# A minibinder against the thioesterase YigI

The target is YigI, a bacterial thioesterase that acts on medium- and long-chain acyl-CoA. The site combines an exposed strand edge near its N-terminus, the turn that follows, and a neighbouring helix with its exit loop. The binder has 81 residues. All structures and outcomes here are computed predictions, with no experimental check.

Target sequence: MDVGIVLKGCGPGWCETTLALQPRHLQQDAVVHAGVLGTMADHTAGGAGMTLMGAQEYVLTVEYKINLLRPATGSALFCRAEVLKPGSAVTVCESMVYAGSDAGGKLVAKATVTLAVMKKTG

Starting binder sequence: MKLIGKKKYKDDPDIEYEVYEEDGKLYPVIRSKKVNFSSSKNAFAPFIVMRDVFRKVGELDLDEYLDYFDKSYAEAKKLSQ

This is the structural model for those sequences.
């Protein structure tokens, strides 16, 4: 499913994304599905990790743990991810998901994301 | 950090890059309005190649960053096709 996550910006060791909420993202009570929050946190962490990879490297998620802190509602989500610990085999990131268009909104989820550093052959 | 320069990529106006300064080091940032981020990780190809700029934190002056962004982005788009 195309969730609709949009890149807002990135820099060394970080990435920010937004999501305009649509009915497909919501469960019965207009609360965002946990899977949407997880996908946003995971993809944004992947972006943060990619900012520190070499030209022939990429990342794949090994695992993440997410804490759902508040019901997510409203018209948009914002996520900022940062690399906590870069590594040659594993890179660890943290994603913070907010209700709204920036980090001024309520924090609705927090994830720690572990990324495997993969090499392209050739 | 304070913003000391920015530039829109002329062939893709939805991409803007900024250069910040802190403690004598320059830090590049890429801003976007509409880059879809939901697809497979292979859809990061242009983003991946641009990360060469990110790895040069502290190594370039402002004019070098602005020129390098243009060259790297153009090459990344060519390679991602």
């Amino acid at each position: 499913m195309d969730v609709g996550i949009v890149l807002k910006g990135c820099g060394p060791g970080w990435c920010e994304t937004t999501l305009a909420l649509q009915p497909r993202h919501l469960q019965q009570d207009a609360v965002v599905h946990a899977g949407v929050l997880g996908t946003m946190a995971d993809h944004t962490a992947g972006g943060a990790g990619m900012t520190l990879m070499g030209a022939q490297e990429y990342v794949l998620t090994v695992e993440y743990k997410i804490n759902l802190l508040r019901p997510a509602t409203g018209s948009a989500l914002f996520c900022r991810a940062e690399v906590l610990k870069p590594g040659s085999a594993v890179t660890v990131c943290e994603s913070m998901v907010y209700a709204g268009s920036d980090a001024g909104g309520k924090l609705v989820a927090k994830a720690t994301v572990t990324l495997a550093v993969m090499k392209k052959t050739g | 950090m304070k913003l000391i320069g920015k530039k829109k990529y002329k062939d893709d106006p939805d991409i803007e890059y900024e250069v910040y300064e802190e403690d004598g080091k320059l830090y590049p940032v890429i801003r976007s309005k509409k880059v879809n981020f939901s697809s497979s990780k292979n859809a990061f190809a242009p983003f991946i190649v641009m990360r060469d700029v990110f790895r040069k934190v502290g190594e370039l002056d402002l004019d070098e960053y602005l020129d390098y962004f243009d060259k790297s982005y153009a090459e990344a788009k060519k390679l991602s096709q």

In the starting model, the binder's third strand and following loop pair with the target backbone through hydrogen bonds from Ile30 to target Cys10, Ser32 to target Lys8, Val35 to target Leu7, and Phe37 to target Ile5. The binder's first helix lies alongside, presenting Phe47, Arg51 and Phe54.

Every edit is in the binder, and each mutant is compared with the parent sequence, meaning the best design up to that point.

## The paired strand and its neighbours

Once p.Val29Phe in the strand and p.Met50Ile in the helix are made, binding is expected to increase. Val29 reaches only target Trp14, whereas the phenylalanine ring also covers target Pro12. Met50 has no steady contact, but Ile50 packs against target Cys10, Gly11, Pro12 and Thr51. Elsewhere, binder Phe54 gains target Leu52, and binder Arg51 loses its bond to the target Glu57 backbone. Better nonpolar cover around the target's turn probably explains the gain, though the credit cannot be divided. Both edits enter the parent sequence.

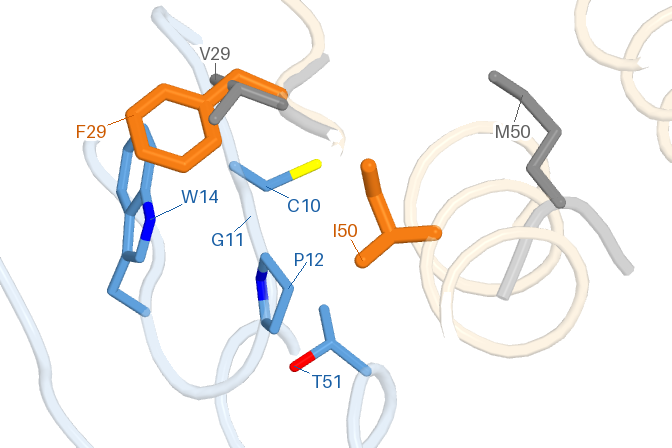
p.Met50Ile and p.Val29Phe beside target Cys10, Pro12, Trp14 and Thr51, with the old binder superposed on the new pose, old side chains gray, new ones orange and target residues blue. Each close-up shows one of several predicted models, with close polar atoms joined by dashes; some don't hold up in repeat predictions, and the text doesn't count them.

For binding, the strand edits p.Pro28Leu and p.Ser32Tyr are predicted to be strongly detrimental. In the parent sequence, Pro28 rests on target Pro12, while Ser32 touches target Leu7 and pairs with target Lys8. The mutant cannot be placed reliably, so its contacts are unknown. Two larger side chains may crowd the closely paired strand.

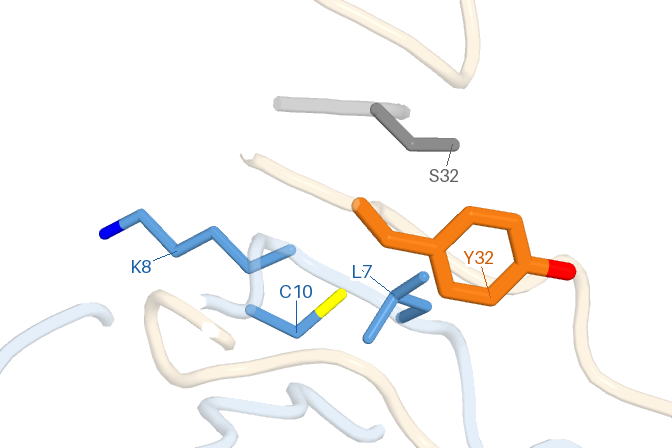
p.Ser32Tyr superposed on the parent pose, near target Leu7, Lys8 and Cys10.

The substitutions p.Pro28Ile in the strand and p.Phe37Tyr in the loop sharply reduce predicted affinity. No dependable pose emerges. The first again removes the proline facing target Pro12. The second adds a hydroxyl to a ring packed against target Ile5, Thr17 and His43, where it might be buried without a partner.

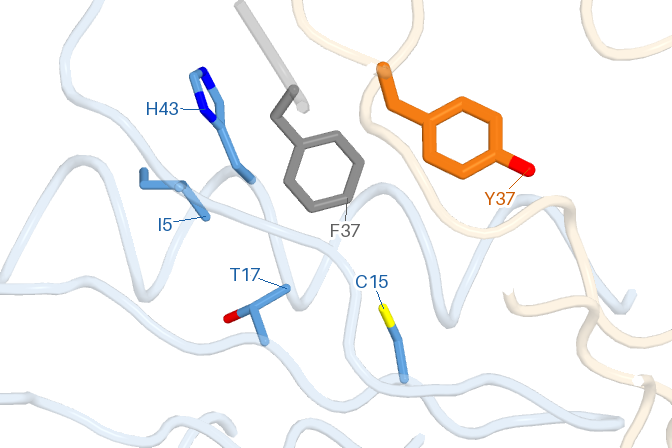
p.Phe37Tyr superposed on the parent pose, among target Ile5, Cys15, Thr17 and His43.

The mutant with p.Ile30Val in the strand and p.Val35Ala in the loop is modelled as a severely compromised binder. Its docking is uncertain. Both parent residues make backbone bonds, to target Cys10 and Leu7 respectively, which the replacements could in principle keep. Smaller side chains may support that geometry less well, and alanine offers less of the packing that Val35 makes on target Leu7.

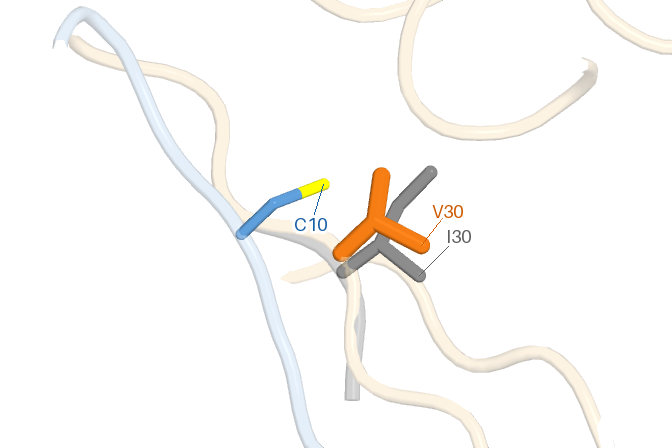
p.Ile30Val beside target Cys10.

## The loop and the helix's arginine

With the loop edits p.Val35Met and p.Asn36Asp, binding is expected to fall steeply. The complex has no well-defined arrangement. Methionine replaces a compact, branched residue on target Leu7 with a flexible one. Asn36 only grazes target Asp2, Gly4 and Ile5, but an aspartate here could be repelled by target Asp2.

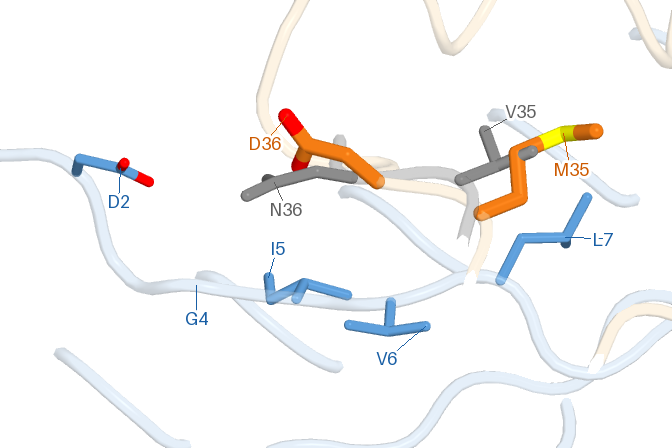
p.Val35Met and p.Asn36Asp near target Asp2, Gly4, Ile5, Val6 and Leu7.

Combining p.Phe29Leu in the strand with p.Val35Gln in the loop is predicted to be very harmful to binding. Leucine gives up the flat ring lying on target Pro12 and Trp14, and glutamine brings a polar amide to the contact with target Leu7. Either could weaken nonpolar packing, but there is no trustworthy pose to inspect.

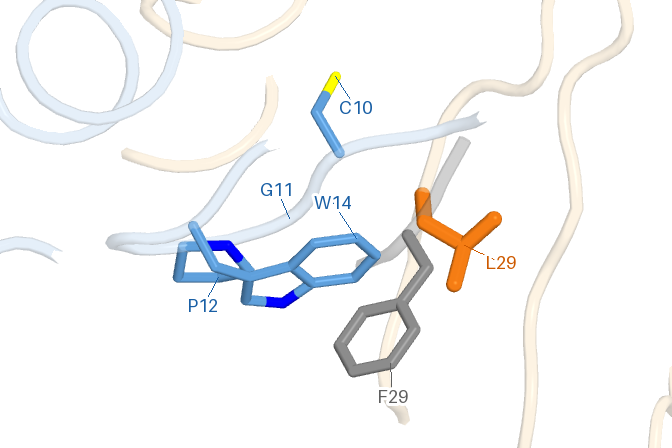
p.Phe29Leu near target Cys10, Gly11, Pro12 and Trp14.

The pair p.Val35Ala in the loop and p.Arg51Glu in the helix greatly lowers predicted affinity. The binder finds no convincing position. Parent Arg51 lies along target Thr51, Met53, Gly54 and Ala55, and hydrogen-bonds to the target Gly54 backbone. Glutamate is shorter and cannot donate to a carbonyl. However, the trimmed contact with target Leu7, shared with an earlier mutant, could also be responsible.

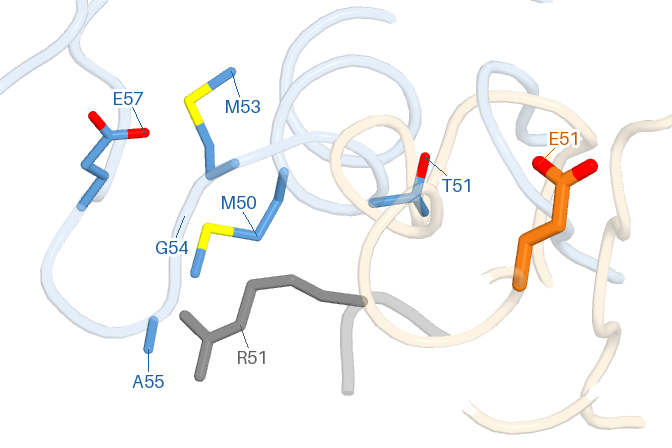
p.Arg51Glu superposed on the parent pose, near target Thr51, Met53, Gly54, Ala55 and Glu57.

The mutant carrying p.Lys34Met in the loop and p.Arg51Pro in the helix is predicted to be a far poorer binder. Again the pose is unresolved. Lys34 merely brushes target Val6 and Leu7, so position 51 is the likelier culprit: proline removes the arginine's reach to the target backbone and tends to disrupt a helix.

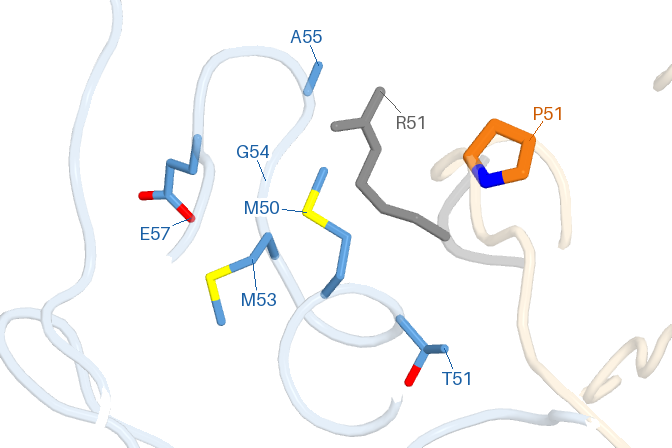
p.Arg51Pro superposed on the parent pose, near target Thr51, Met53, Gly54, Ala55 and Glu57.

## The loop along the target's N-terminal segment

Once the loop carries p.Asn36Ser and p.Phe37Ile, binding is expected to rise. Ser36 hydrogen-bonds to target Asp2, which the asparagine only skims. Ile37 keeps the backbone bond to target Ile5 and the packing on target Ile5, Thr17 and His43, and adds target Leu7.

Binder Ser38 trades its packing on target Asp2 for packing on target Ile5 and bonds to the backbone of target Gly4 and Ile5. Binder Arg51 loses its bond to target Gly54 and its contact with target Ala55. The smaller pair seems to let the loop settle more closely, and both edits join the parent sequence.

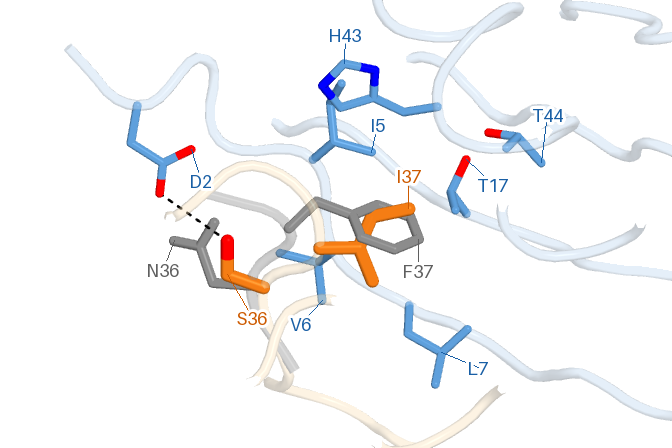
p.Phe37Ile and p.Asn36Ser among target Asp2, Ile5, Leu7, Thr17 and His43.

For binding, the loop reversion p.Ile37Phe together with p.Ile48Arg in the helix is predicted to be highly unfavorable. Ile48 packs on target Met50, whereas Arg48 brings a positive charge close to target Lys120. Phe37 loses target Leu7, and binder Ser38 lets go of target Ile5. Binder Arg31 gains a salt bridge to target Glu16 and binder Arg51 regains its bond to target Gly54, but these apparently cannot offset repulsion and a looser loop.

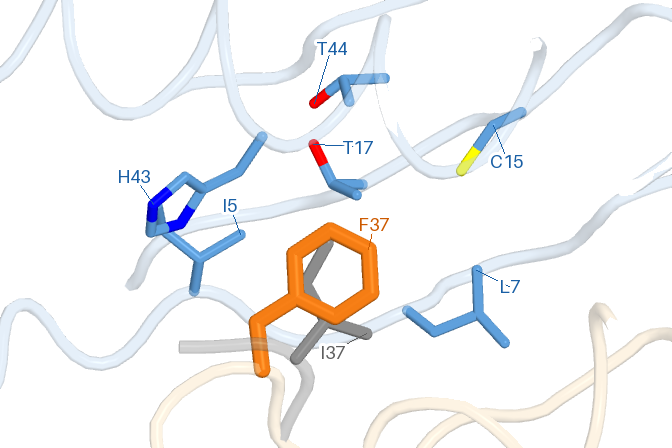
p.Ile37Phe among target Ile5, Leu7, Cys15, Thr17 and His43.

The same p.Ile37Phe, now with p.Asp61Thr in a later loop, cuts predicted affinity drastically. Position 61 has no steady target contact before or after, and this time Phe37 keeps all the isoleucine's partners. Binder Ser38, however, loses its hold on target Gly4 and Ile5. The Arg31 and Arg51 interactions of the previous mutant recur, and binder Ser32 gains a bond to the target Leu7 backbone. Both reversions disturb Ser38, suggesting that the ring hinders its neighbour, although an indirect effect of Thr61 remains possible.

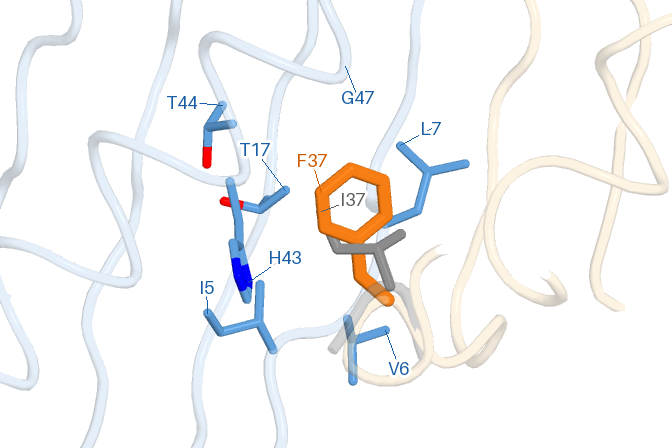
p.Ile37Phe among target Ile5, Val6, Leu7, Thr17 and His43.

## Strand and helix around the target's turn

The mutant with the strand edits p.Phe29Asp and p.Ile30Tyr is modelled as a much weaker binder. It has no credible docking. Aspartate puts a charge where Phe29 covers target Gly11, Pro12 and Trp14, probably a poor match for that nonpolar surface. Tyrosine adds bulk at the residue paired with target Cys10.

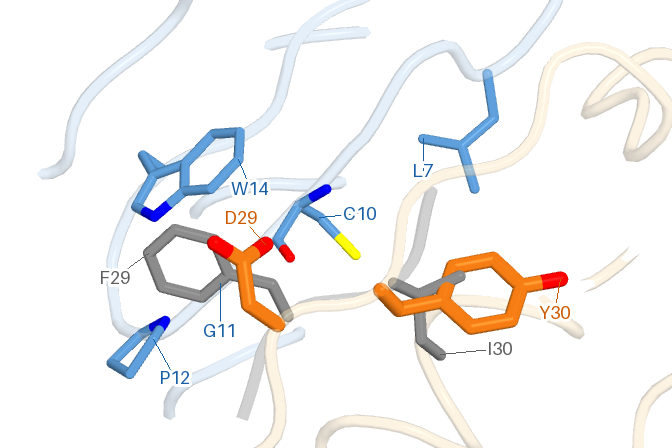
p.Ile30Tyr and p.Phe29Asp near target Leu7, Cys10, Gly11, Pro12 and Trp14.

With p.Phe47Leu and p.Ile50Tyr in the helix, binding is expected to drop heavily. Binder Phe47 spans target Leu7, Cys10, Cys15, Gly47, Met50 and Thr51, while Ile50 fits against the target's turn. Leucine may underfill the first space and tyrosine overfill the second, though the pose is too uncertain to show either.

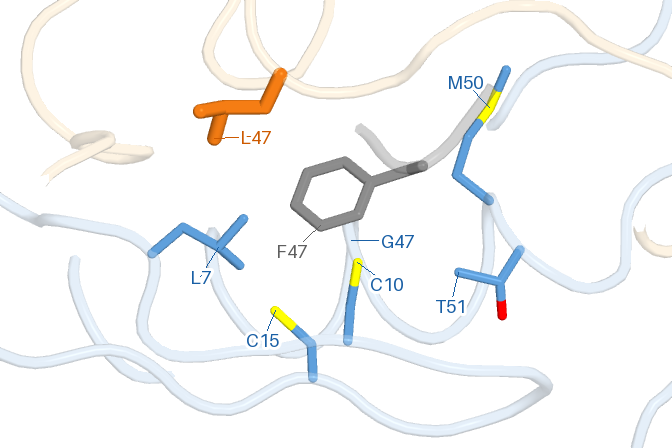
p.Phe47Leu superposed on the parent pose, among target Leu7, Cys10, Cys15, Gly47, Met50 and Thr51.

Pairing p.Ile30Met in the strand with p.Phe47Arg in the helix is predicted to be very damaging to binding. No reliable complex results. Arginine would be costly to bury in the largely hydrophobic patch that Phe47 occupies. Methionine also lacks the strand-favoring branch of Ile30, which may help hold the backbone against target Cys10.

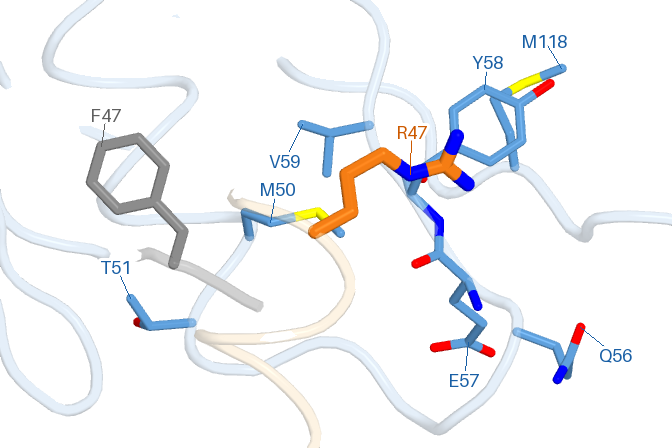
p.Phe47Arg superposed on the parent pose, with target Met50, Thr51, Glu57, Tyr58 and Met118.

The substitutions p.Arg31Asp in the strand and p.Ile50Val in the helix markedly reduce predicted affinity. Val50 keeps the isoleucine's partners, target Cys10, Gly11, Pro12 and Thr51. Asp31 still grazes target Lys8 and Gly9 but loses the arginine's light contact with target Trp14 and Glu16. Binder Ser32 and Arg51 even gain bonds to the target backbone. The contacts do not explain so large a loss, though repulsion from target Glu16 or thinner packing by valine could contribute.

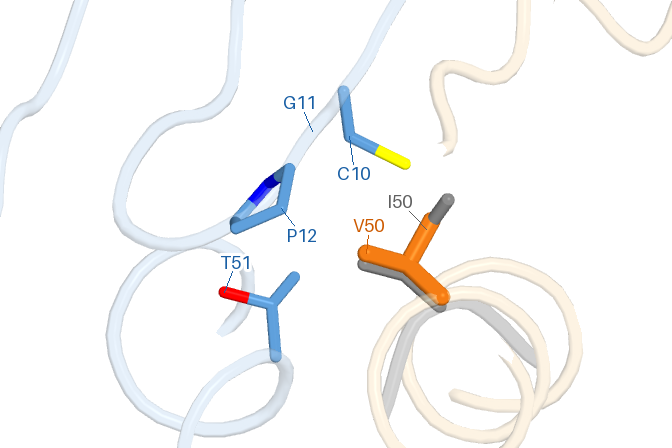
p.Ile50Val against target Cys10, Gly11, Pro12 and Thr51.

## The helix's flanking contacts and the interface rim

The mutant bearing the helix edits p.Pro46Arg and p.Phe54Lys is predicted to be a badly impaired binder. Its placement is unclear. Pro46 packs on target Leu7, and Phe54 on target Pro12 and Leu52, so both edits put long, charged side chains at nonpolar contacts, a plausible cause of the loss.

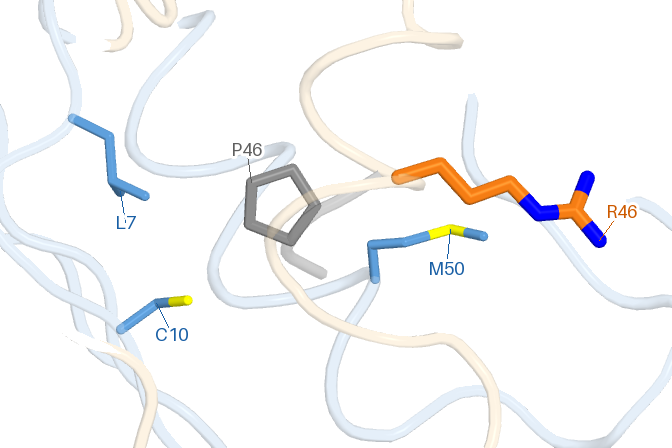
p.Pro46Arg superposed on the parent pose, near target Leu7, Cys10 and Met50.

Once p.Ile30Gln in the strand and p.Phe54Tyr in the helix are introduced, binding is expected to decrease sharply. The model settles on no firm pose. Glutamine may support the pairing with target Cys10 poorly, and tyrosine adds a hydroxyl near target Pro12 and Leu52. Every replacement of Ile30 so far accompanies a large predicted loss, but always with a second edit.

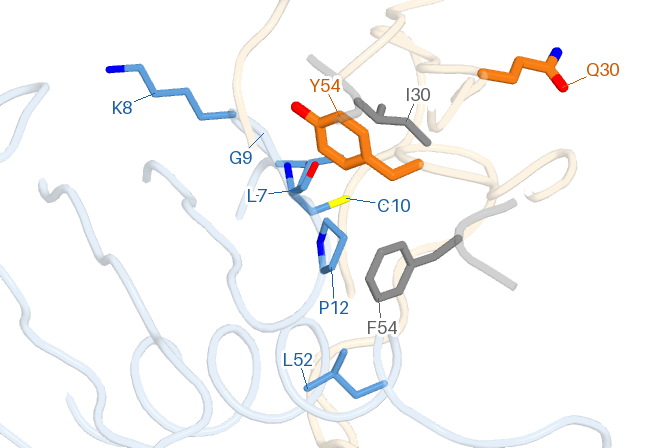
p.Phe54Tyr and p.Ile30Gln superposed on the parent pose, near target Leu7, Cys10, Pro12 and Leu52.

For binding, p.Phe29Tyr in the strand with p.Phe54Leu in the helix is predicted to be roughly neutral. Tyr29 stays on target Pro12 and Trp14 but loses target Gly11. Leu54 keeps target Pro12 but no longer reaches target Leu52. Retaining a ring at 29 and a hydrophobic residue at 54 appears sufficient. The parent sequence stays as it is.

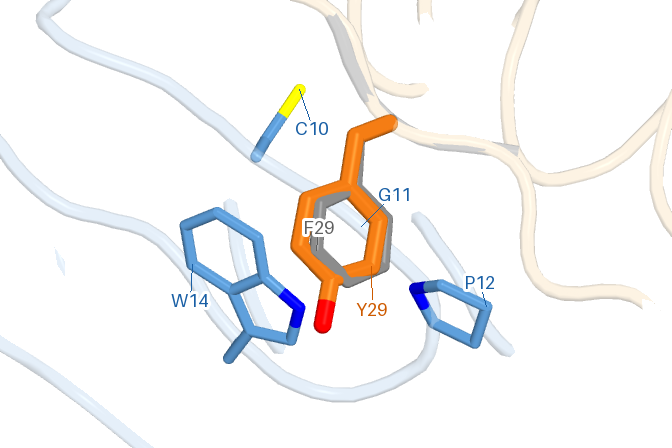
p.Phe29Tyr beside target Cys10, Gly11, Pro12 and Trp14.

The edits p.Pro28Trp in the strand and p.Ser36Tyr in the loop greatly weaken predicted affinity. The mutant lacks a dependable pose. Large rings replace the compact proline on target Pro12 and the serine bonded to target Asp2. Tyrosine has a hydroxyl too, but probably holds it too far out to preserve that bond.

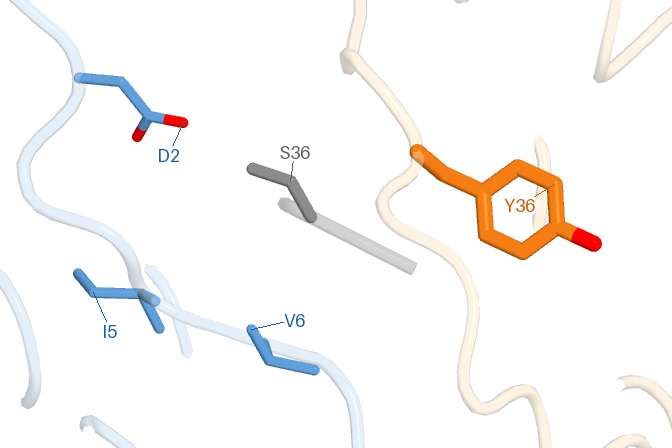
p.Ser36Tyr superposed on the parent pose, near target Asp2, Ile5 and Val6.

## What the target wants from a binder

The best design carries p.Val29Phe, p.Asn36Ser, p.Phe37Ile and p.Met50Ile. It is predicted to bind far better than the starting design, with a confidently modelled interface.

Final binder sequence: MKLIGKKKYKDDPDIEYEVYEEDGKLYPFIRSKKVSISSSKNAFAPFIVIRDVFRKVGELDLDEYLDYFDKSYAEAKKLSQ

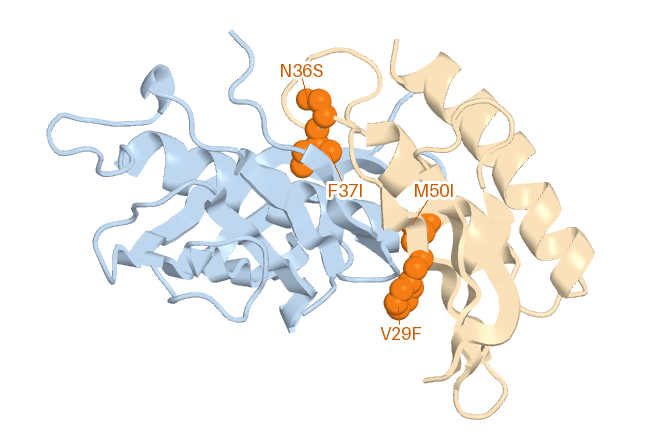
The whole final complex, with the target pale blue, the binder pale orange and side chains that differ from the start shown as orange spheres.

The predictions favor a binder whose backbone follows the target's exposed edge, pairing through Ile30, Ser32, Val35 and Ile37. In the binder's loop they favor compact residues: Ser36 for target Asp2, Ile37 for the patch around target Ile5, Leu7, Thr17 and His43, and Ser38 free to reach the target backbone.

Around the target's turn, they favor nonpolar cover from binder Pro28, an aromatic ring at 29, Ile50, and phenylalanine or leucine at 54. The binder's helix also supplies Phe47 between the target's strand and helix, Pro46 and Ile48 on target Leu7 and Met50 respectively, and Arg51 reaching the backbone of target Glu57.

Because the edits come in pairs, individual preferences remain inferences. Taken together, the predictions argue against charges on the nonpolar contacts, like charges near target Asp2, Glu16 or Lys120, proline within the helix at binder position 51, and extra bulk at binder positions 28, 32, 36, 37 and 50. They also favor leaving the branched Ile30 and Val35 in place.